The binder covers a compact, mixed surface: the end of a helix that offers lysines and a valine, the short glycine turn that follows it, and the first part of a strand where acidic residues flank a tryptophan. Positive, negative and greasy patches lie within a few residues of one another, so a binder has to match charge and shape at once.

The target is a YcfA family protein from Halobacteria, and the binder is an antibody Fv. HC and LC denote its heavy and light variable chains, and residues are numbered sequentially along each chain as shown. Every structure here is a computed model, and every verdict on binding is a prediction drawn from how the modelled interface scores; nothing has been measured.

Target sequence: MAKGTFSGKEIVKVMVNSGIYEWDRTNGDHAILRWEPPADHDSDARTVPVPLHDEVNMGTLRSIAEQAGAKDFDEFCAWIKRNR

Starting antibody: VH: QVQLVQSGAEVKKPGSSVKVSCKASGGTFGRSYVSWVRQAPGQGLEWMGRINLYSRTTNYAQKFQGRVTITADESTSTAYMELSSLRSEDTAVYYCASNDPNEDLPPGTLSIWGQGTMVTVSS VL: DIQMTQSPSSLSASVGDRVTITCRASQGIGFMLAWYQQKPGKAPKLLIYDASSLHTGVPSRFSGSGSGTDFTFTISSLQPEDIATYYCQQGSGRRYTFGGGTKVEIK

Computed backbone of the complex, before any changes:
């Protein structure tokens, strides 16, 4: 819901600790997260920039969820909240 | 509490290889990374590489690329580090390190360490 | 690989002194910096993660700060049991790097 529900630290921690995403590099104040599909998978690799701010606004959070391949934004947020 | 237990000390000749094991005891590694870090006598810590236990992807420090191989056996909760073409400069204590899966720690942090394995390379 | 420049390489201080150690990364690493304590013959012990968060059980006299490329580790009042070598470590990507270490001794 409201802006500032998650920090960049929390988002990166949850995504990388899931084992699904790798922290590929840091570019300025962004963590660049990467998912590579299995060789026989019919999906493109995903690159997910996550700003390392104390408060990630809702628009940016929706963009992160979309780039991460989330089908349901509310479920993505619930996943972050459960694991932060 | 998870403890990392490493294999015993080894004495090796130049040009040979060494394979050190690291077993998670009292639990498992979970989905953490397992890193290998060495320390030559009187010197600092040197990160060698890691394995992602979920994806099995490995990443190695540039210095060791081509000489180090890190593997893991999920069924035994054991990680391995093999270093080839040994030289006297490879004499060091070799540590495995990871995060305790029961702690909620960020990636890139090494909260649990093995006791270390001394590898001596001499002619 | 990202270079971590840690300074000083050694220092000597009295009990009760404030001790400061710095690390500089060759490129931005966000907040992904940890500090370790190592005593002779022992494995390193995690003190601080995420640049400034104290690991469980670590005394509050230890602290860390910084982000980006410049990081500082502080012992507010040095105690005899703090004689050790301290290392910073960046974990902001696929490959980690330790600083060169700082040996802390009591005068």
């Amino acid at each position: 819901m409201a802006k500032g529900t998650f920090s960049g630290k929390e988002i990166v921690k949850v995504m990388v600790n899931s084992g699904i995403y790798e922290w590929d590099r840091t570019n300025g104040d962004h963590a660049i997260l990467r998912w590579e599909p299995p060789a026989d998978h019919d999906s493109d690799a995903r690159t997910v920039p996550v700003p390392l701010h104390d408060e990630v606004n809702m628009g940016t959070l929706r963009s992160i969820a979309e780039q991460a391949g989330a089908k349901d934004f509310d479920e993505f947020c619930a996943w972050i909240k459960r694991n932060r | 509490q998870v403890q990392l237990v490493q294999s015993g000390a080894e004495v090796k000749k130049p040009g040979s290889s060494v394979k050190v094991s690291c077993k998670a005891s009292g639990g498992t590694f979970g989905r953490s990374y397992v890193s290998w870090v060495r320390q030559a006598p009187g010197q600092g810590l040197e990160w060698m590489g890691r394995i992602n236990l979920y994806s099995r992807t490995t990443n190695y420090a540039q210095k060791f690329q081509g000489r180090v191989t890190i593997t893991a056996d999920e069924s035994t909760s054991t990680a391995y580090m093999e270093l080839s073409s040994l030289r006297s400069e490879d004499t060091a204590v070799y540590y495995c390190a990871s995060n305790d899966p029961n702690e909620d720690l960020p990636p890139g942090t090494l909260s649990i360490w093995g006791q270390g394995t001394m590898v001596t390379v001499s002619s | 690989d990202i270079q971590m420049t840690q300074s000083p390489s050694s220092l000597s201080a009295s009990v009760g002194d404030r001790v400061t150690i710095t690390c500089r990364a060759s490129q931005g690493i966000g907040f992904m910096l940890a500090w370790y304590q190592q005593k002779p013959g022992k494995a390193p012990k995690l003190l601080i993660y995420d640049a400034s968060s104290l690991h469980t059980g670590v005394p509050s006299r230890f602290s860390g700060s910084g982000s980006g490329t410049d990081f500082t580790f502080t012992i507010s009042s040095l105690q005899p049991e703090d004689i050790a070598t301290y290392y910073c470590q960046q974990g902001s990507g696929r490959r980690y790097t330790f600083g060169g270490g700082t040996k802390v001794e009591i005068k």

In the starting model, the heavy chain covers the helix end and the turn. HC Tyr33 packs on target Val16 and Glu22 and hydrogen-bonds to Glu22, which also pairs with HC Arg50 and HC Asn52. HC Tyr54 lies on target Gly19 and Ile20, while HC Asp104 forms a salt bridge with target Lys13. The light chain takes the strand: LC Met32 packs on target Trp23, LC Arg94 forms a salt bridge with target Asp24, and LC Phe31 rests on target Lys9 and Leu52.

The first design combines HC leucine 105 to tyrosine with LC arginine 94 to threonine, and it is predicted to diminish binding by a large margin. In the starting model, HC Leu105 makes a backbone hydrogen bond to target Asn17, and LC Arg94 lies against target Glu22 and Asp24, with a salt bridge to Asp24 and a backbone-to-backbone bond with Trp23. With both mutations the model settles on no reliable placement, so no new contacts can be read. Threonine is probably too short and too neutral to replace arginine beside Asp24, but the two changes cannot be separated. The start remains the parent sequence.

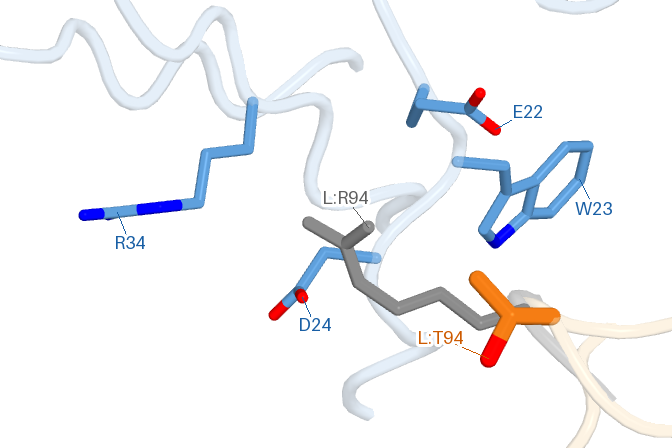
LC arginine 94 to threonine, with the old side chain in gray, the new one in orange and target Glu22, Trp23, Asp24 and Arg34 in blue. These views use one predicted model apiece and draw its polar contacts as dashes; the text goes by what most predictions agree on, which may be fewer bonds.

LC glycine 30 to alanine is tested alone in the next design, which ranks far higher than its parent. The residue sits in CDR-L1 at the rim of the interface, and both glycine and alanine only graze target Thr26 and Leu52. Elsewhere, HC Arg31 now packs on target Ser18, HC Asn52 reaches the backbone of Gly19, and LC Ser92 exchanges its backbone hydrogen bonds to Trp23 and Thr26 for a side-chain bond to Thr26. Alanine adds a little nonpolar surface near Leu52, but the contacts do not account for so large a gain. Ala30 enters the parent sequence.

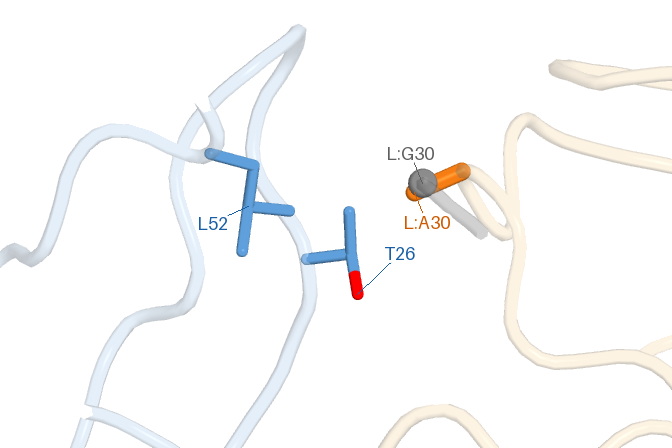
LC glycine 30 to alanine, beside target Thr26 and Leu52.

Two aromatic replacements follow in the heavy chain, tyrosine 33 to tryptophan and leucine 105 to phenylalanine; together they are predicted to destabilize the complex severely. HC Trp33 still packs on target Val16 but loses Tyr33's contact and hydrogen bond with Glu22. HC Phe105 packs on target Lys13, and the backbone bond that Leu105 made to Asn17 is gone. HC Asp104 also loses its salt bridge with Lys13, although LC Asp50 gains one with Lys9. Tryptophan is bulkier than tyrosine and lacks its hydroxyl, which may explain the lost link to Glu22, but the blame cannot be divided between the two mutations. The parent sequence stays as it was.

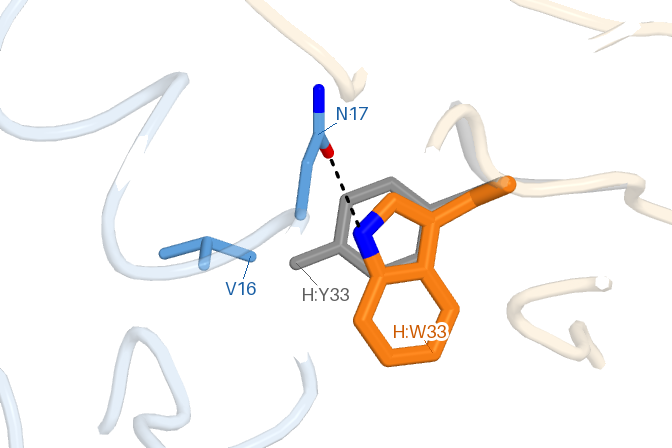
HC tyrosine 33 to tryptophan, with the old binder laid onto the new pose, near target Val16 and Asn17.

The same CDR-H1 position is then changed by itself, HC tyrosine 33 to leucine, and the design ranks lower. Tyr33 packs on target Val16 and Glu22 and hydrogen-bonds to Glu22, whereas Leu33 holds no lasting contact with the target. The likely reason is polarity: leucine has nothing to offer an acidic neighbour. Because this is a single mutation, the predicted loss belongs to position 33. Tyr33 is kept.

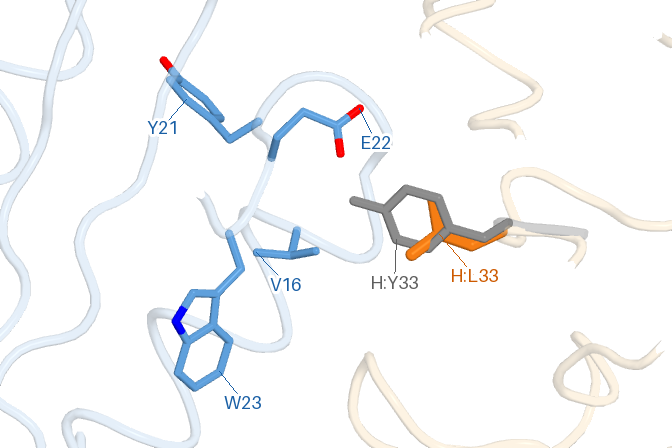
HC tyrosine 33 to leucine, facing target Val16, Tyr21, Glu22 and Trp23.

Threonine 57 to arginine in CDR-H2 and proline 107 to alanine in CDR-H3 are made together in the heavy chain, and the pair is predicted to boost binding. Thr57 merely skims target Glu22, while the Arg57 side chain hydrogen-bonds to the backbone of Glu36 and Pro37 and packs on Glu36. Pro107 packs on target Lys13, Val16 and Trp23; Ala107 gives that up for a backbone hydrogen bond to Asn17 and packing against it. Nearby, HC Tyr33 swaps its bond with Glu22 for one to the backbone of Val16, and HC Arg31 releases Ser18. The smaller alanine may let the loop sit closer to Asn17, though the pair does not show which mutation matters more. Both join the parent sequence.

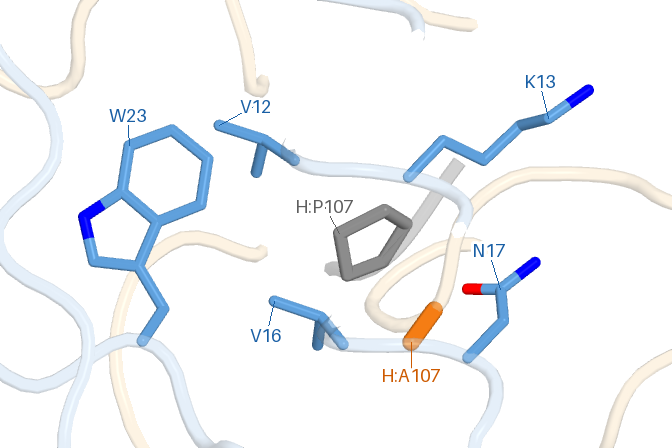
HC proline 107 to alanine, against target Val12, Lys13, Val16, Asn17 and Trp23.

One position earlier in the same loop, HC proline 106 to threonine leaves predicted binding essentially unchanged. Pro106 packs on target Lys13, and Thr106 covers both Lys13 and Val16. LC Arg94 gains a salt bridge with target Glu36 and a backbone bond with Trp23, but HC Tyr33 loses its bond to the backbone of Val16, and HC Asp104 loses a backbone bond to Lys13. These gains and losses plausibly cancel. Pro106 stays in the parent sequence.

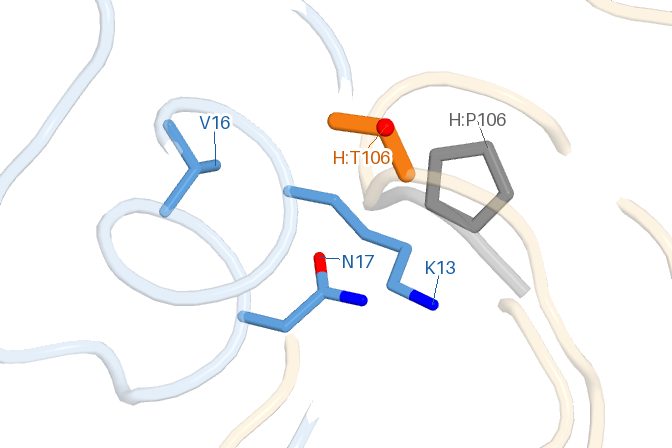
HC proline 106 to threonine, near target Lys13, Val16 and Asn17.

HC tyrosine 33 to arginine is paired with HC proline 106 to isoleucine, a design predicted to stabilize the complex further. Tyr33 packs on target Val16 and bonds to its backbone. Arg33 keeps both contacts, adds a hydrogen bond to the backbone of Tyr21, and forms a salt bridge with Glu22. Ile106 packs on Lys13 and Val16, where Pro106 touched only Lys13. HC Arg31 regains the backbone of Ser18, and LC Asp50 pairs with Lys9. Arginine's positive charge suits acidic Glu22, which is a likely part of the gain, but isoleucine's share remains unknown. Both mutations are carried forward.

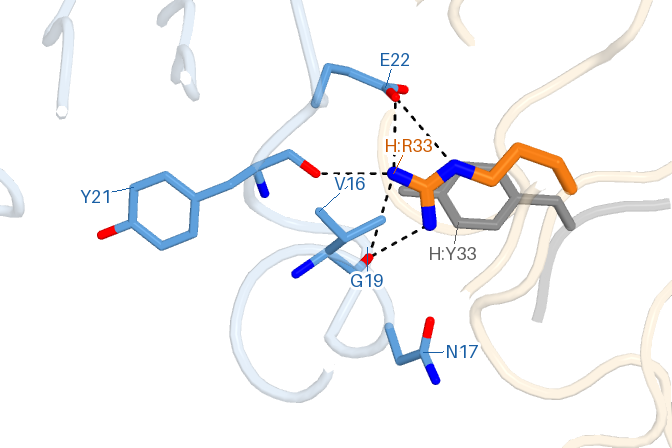
HC tyrosine 33 to arginine, among target Val16, Asn17, Gly19, Tyr21 and Glu22.

HC asparagine 52 to histidine and HC alanine 107 to threonine make up the next design, which ranks far lower. On paper the local contacts survive: His52 still hydrogen-bonds to target Glu22 and to the backbone of Gly19, with added packing on Glu22, and Thr107 keeps the backbone bond to Asn17. Around them, HC Arg33 no longer packs on Val16, and HC Arg57 loses the backbone of Glu36. These modest changes do not explain the size of the fall. Both new side chains are larger, so crowding is possible, but neither can be singled out. The parent sequence keeps Asn52 and Ala107.

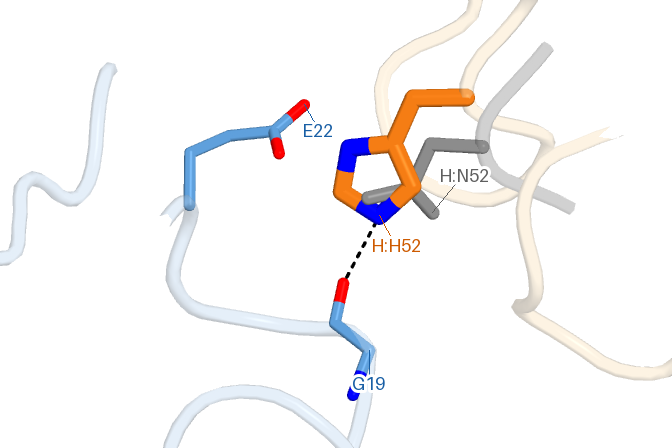
HC asparagine 52 to histidine, beside target Gly19 and Glu22.

Returning CDR-H2 to its original residue, HC arginine 57 to threonine, makes no real difference to predicted binding. Arg57 hydrogen-bonds to the backbone of target Glu36 and Pro37 and forms a salt bridge with Glu36; Thr57 makes no lasting contact, and LC Arg94 loses its own salt bridge with Glu36 as well. The charge pairing at Glu36 therefore seems to contribute little in this setting. Arg57 remains in the parent sequence, though the model does not appear to depend on it.

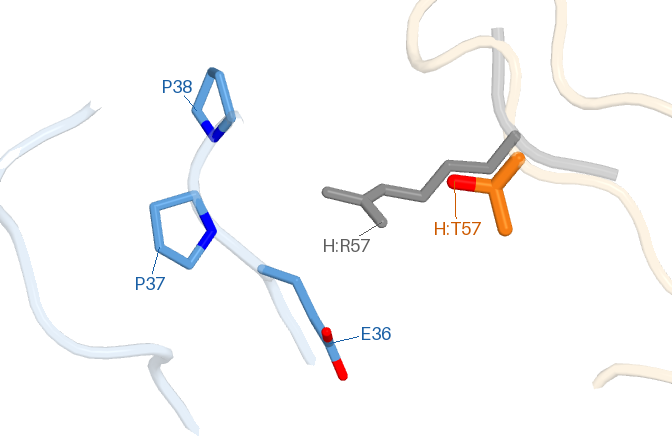
HC arginine 57 to threonine, near target Glu36, Pro37 and Pro38.

In CDR-L3, LC glycine 93 to histidine yields a design that ranks level with its parent. Gly93 only brushes target Trp23 and Asp24, while His93 packs on Arg25 and Thr26 and its side chain hydrogen-bonds to the backbone of Thr26. HC Ile106 also gains packing on Trp23. The contacts do not show why these additions bring no predicted benefit. Gly93 is retained.

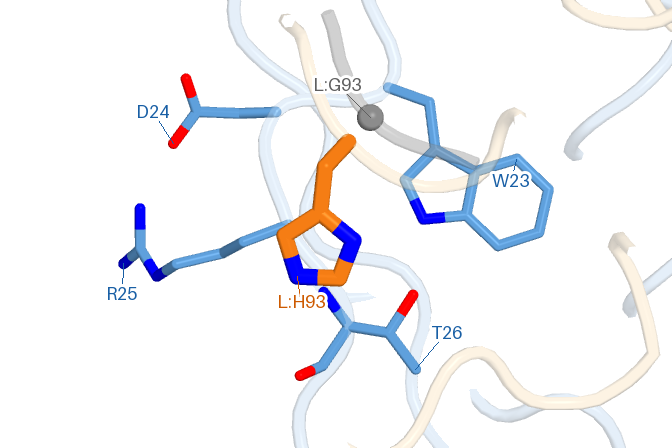
LC glycine 93 to histidine, beside target Trp23, Asp24, Arg25 and Thr26.

A change in each chain comes next, HC tyrosine 54 to leucine with LC arginine 94 to histidine, and predicted binding holds steady. Leu54 packs on target Gly19 and Ile20 just as Tyr54 does. Arg94 forms salt bridges with Asp24 and Glu36 but lies close to the like-charged Arg34; His94 hydrogen-bonds to Asp24 and packs on it. Histidine probably suffices because it is still polar and large enough to reach Asp24. Neither mutation is adopted.

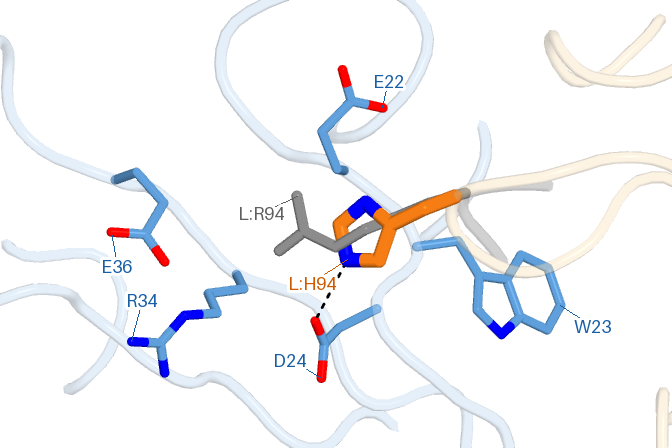
LC arginine 94 to histidine, among target Glu22, Trp23, Asp24, Arg34 and Glu36.

HC arginine 50 to lysine and LC phenylalanine 31 to glutamine together leave the complex about as stable as before, by prediction. Lys50 preserves the salt bridge with target Glu22, as expected when the positive charge is kept. Gln31 gives up Phe31's packing on Lys9, Trp23 and Leu52, while HC Ile106 picks up Val12 and Trp23. The parent sequence retains Arg50 and Phe31.

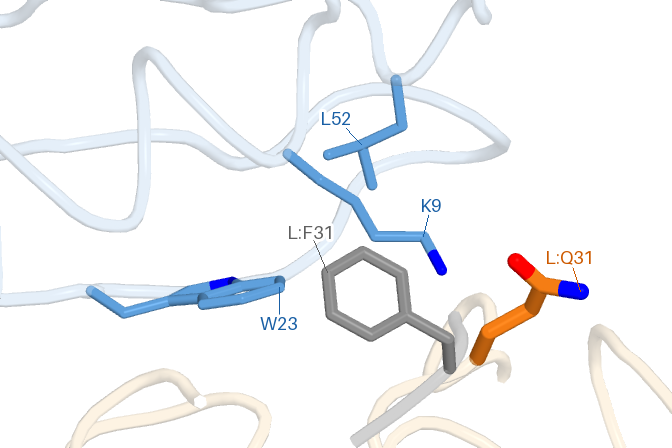
LC phenylalanine 31 to glutamine, near target Lys9, Trp23 and Leu52.

HC arginine 31 to lysine, joined with LC glycine 28 to asparagine, also ranks about equal to the parent sequence. Arg31 packs on target Ser18 and bonds to its backbone, whereas Lys31 only skims Asn17, Ser18 and Gly19. Asn28 goes the other way, packing on Thr26 and hydrogen-bonding to the backbone of target Gly28. A polar contact gained at one edge may offset one lost at the other. Neither mutation is kept.

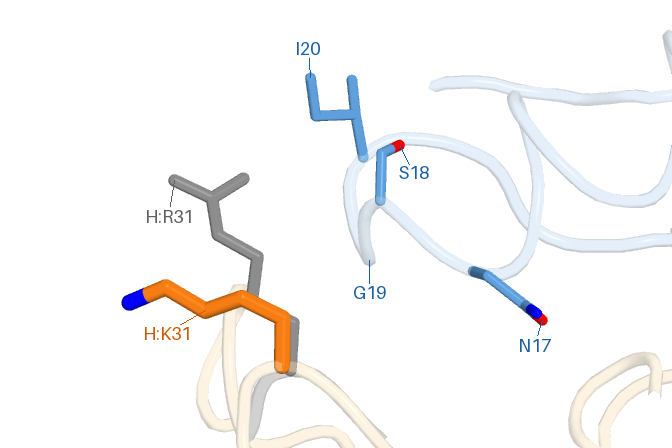
HC arginine 31 to lysine, near target Asn17, Ser18, Gly19 and Ile20.

Two small light-chain changes, isoleucine 29 to leucine and glycine 93 to serine, produce no clear shift in predicted binding. Leu29 grazes target Thr26 as Ile29 does, and Ser93 skims Trp23 and Asp24 as Gly93 does. LC Ser92 gains backbone bonds to Trp23 and Thr26, without visible benefit. Both replacements are close in size to the originals and sit at the margin, which fits the flat result. The parent sequence is unchanged.

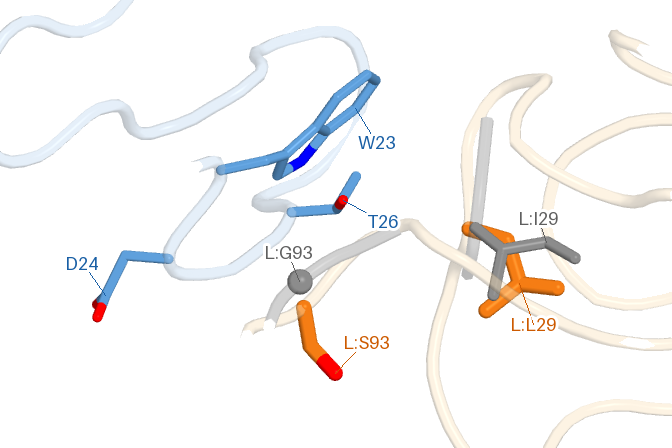
LC isoleucine 29 to leucine and glycine 93 to serine, near target Trp23, Asp24 and Thr26.

HC arginine 33 to glutamine is combined with HC asparagine 52 to serine, and the design is predicted to diminish binding. Arg33's salt bridge with target Glu22, its bonds to the backbone of Val16 and Tyr21, and its packing on Val16 all vanish, and Gln33 makes no lasting contact. Ser52 keeps the hydrogen bond to Glu22 but loses the one to the backbone of Gly19. Neutral glutamine cannot pair with Glu22 as arginine does, a likely contributor, though serine may share the cost. Arg33 and Asn52 stay.

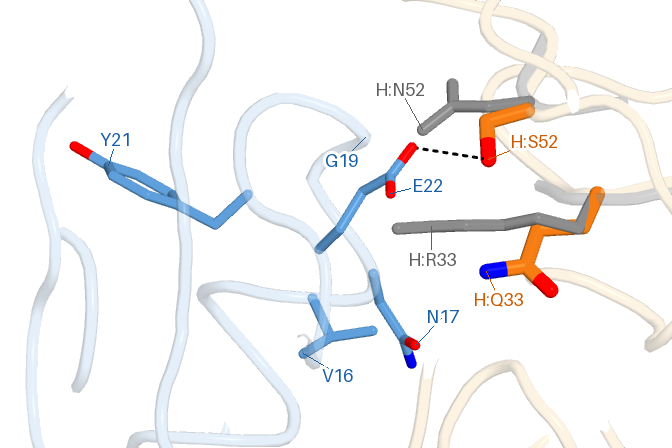
HC arginine 33 to glutamine and asparagine 52 to serine, among target Val16, Asn17, Gly19, Tyr21 and Glu22.

The overall best is therefore the parent sequence with HC Arg33, Arg57, Ile106 and Ala107 and LC Ala30. It ranks far higher than the starting antibody, and its modelled interface is a confident one.

Final antibody: VH: QVQLVQSGAEVKKPGSSVKVSCKASGGTFGRSRVSWVRQAPGQGLEWMGRINLYSRRTNYAQKFQGRVTITADESTSTAYMELSSLRSEDTAVYYCASNDPNEDLIAGTLSIWGQGTMVTVSS VL: DIQMTQSPSSLSASVGDRVTITCRASQGIAFMLAWYQQKPGKAPKLLIYDASSLHTGVPSRFSGSGSGTDFTFTISSLQPEDIATYYCQQGSGRRYTFGGGTKVEIK

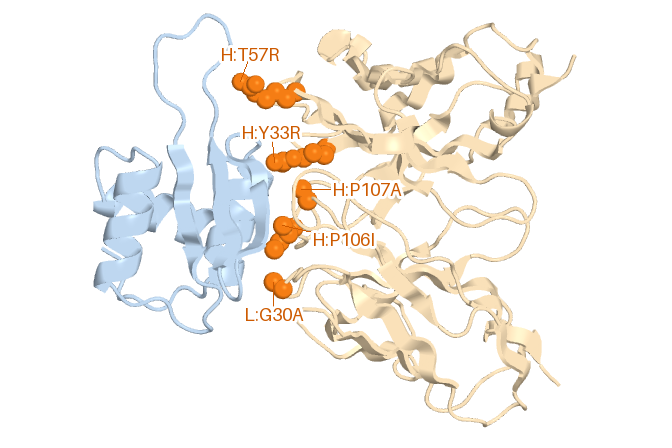
The whole final complex, with the target in pale blue, the binder in pale orange and the side chains that differ from the start as orange spheres.

What this target wants, as far as the predictions go, is positive charge facing Glu22. At HC position 33 they favor arginine, with tyrosine a workable second; leucine is disfavored on its own, and tryptophan and glutamine appear only in pairs that rank lower. HC position 50 seems to need a positive side chain, either arginine or lysine. At HC position 52, asparagine serves both Glu22 and the Gly19 turn, and the pairs containing histidine or serine do worse.

In CDR-H3, the predictions favor leucine at 105, since tyrosine and phenylalanine both occur in pairs with large losses. They favor small alanine at 107, where threonine shares in another steep fall. Position 106 is more forgiving, and isoleucine there covers Lys13 and Val16. HC position 54 needs a side chain that can pack on Gly19 and Ile20, and leucine appears to do this as well as tyrosine.

On the light chain, alanine at 30 is the clearest single gain, though its contacts do not explain it. Position 94 should reach Asp24 with a polar or positive side chain; arginine and histidine both seem to serve, while threonine belongs to a pair that fares very badly. HC 31 and 57 and LC 28, 29, 31 and 93 look tolerant, so extra contacts there promise little. Above all, the predictions advise against giving up charge or polarity opposite Glu22, and against adding bulk to the CDR-H3 tip without testing each change alone.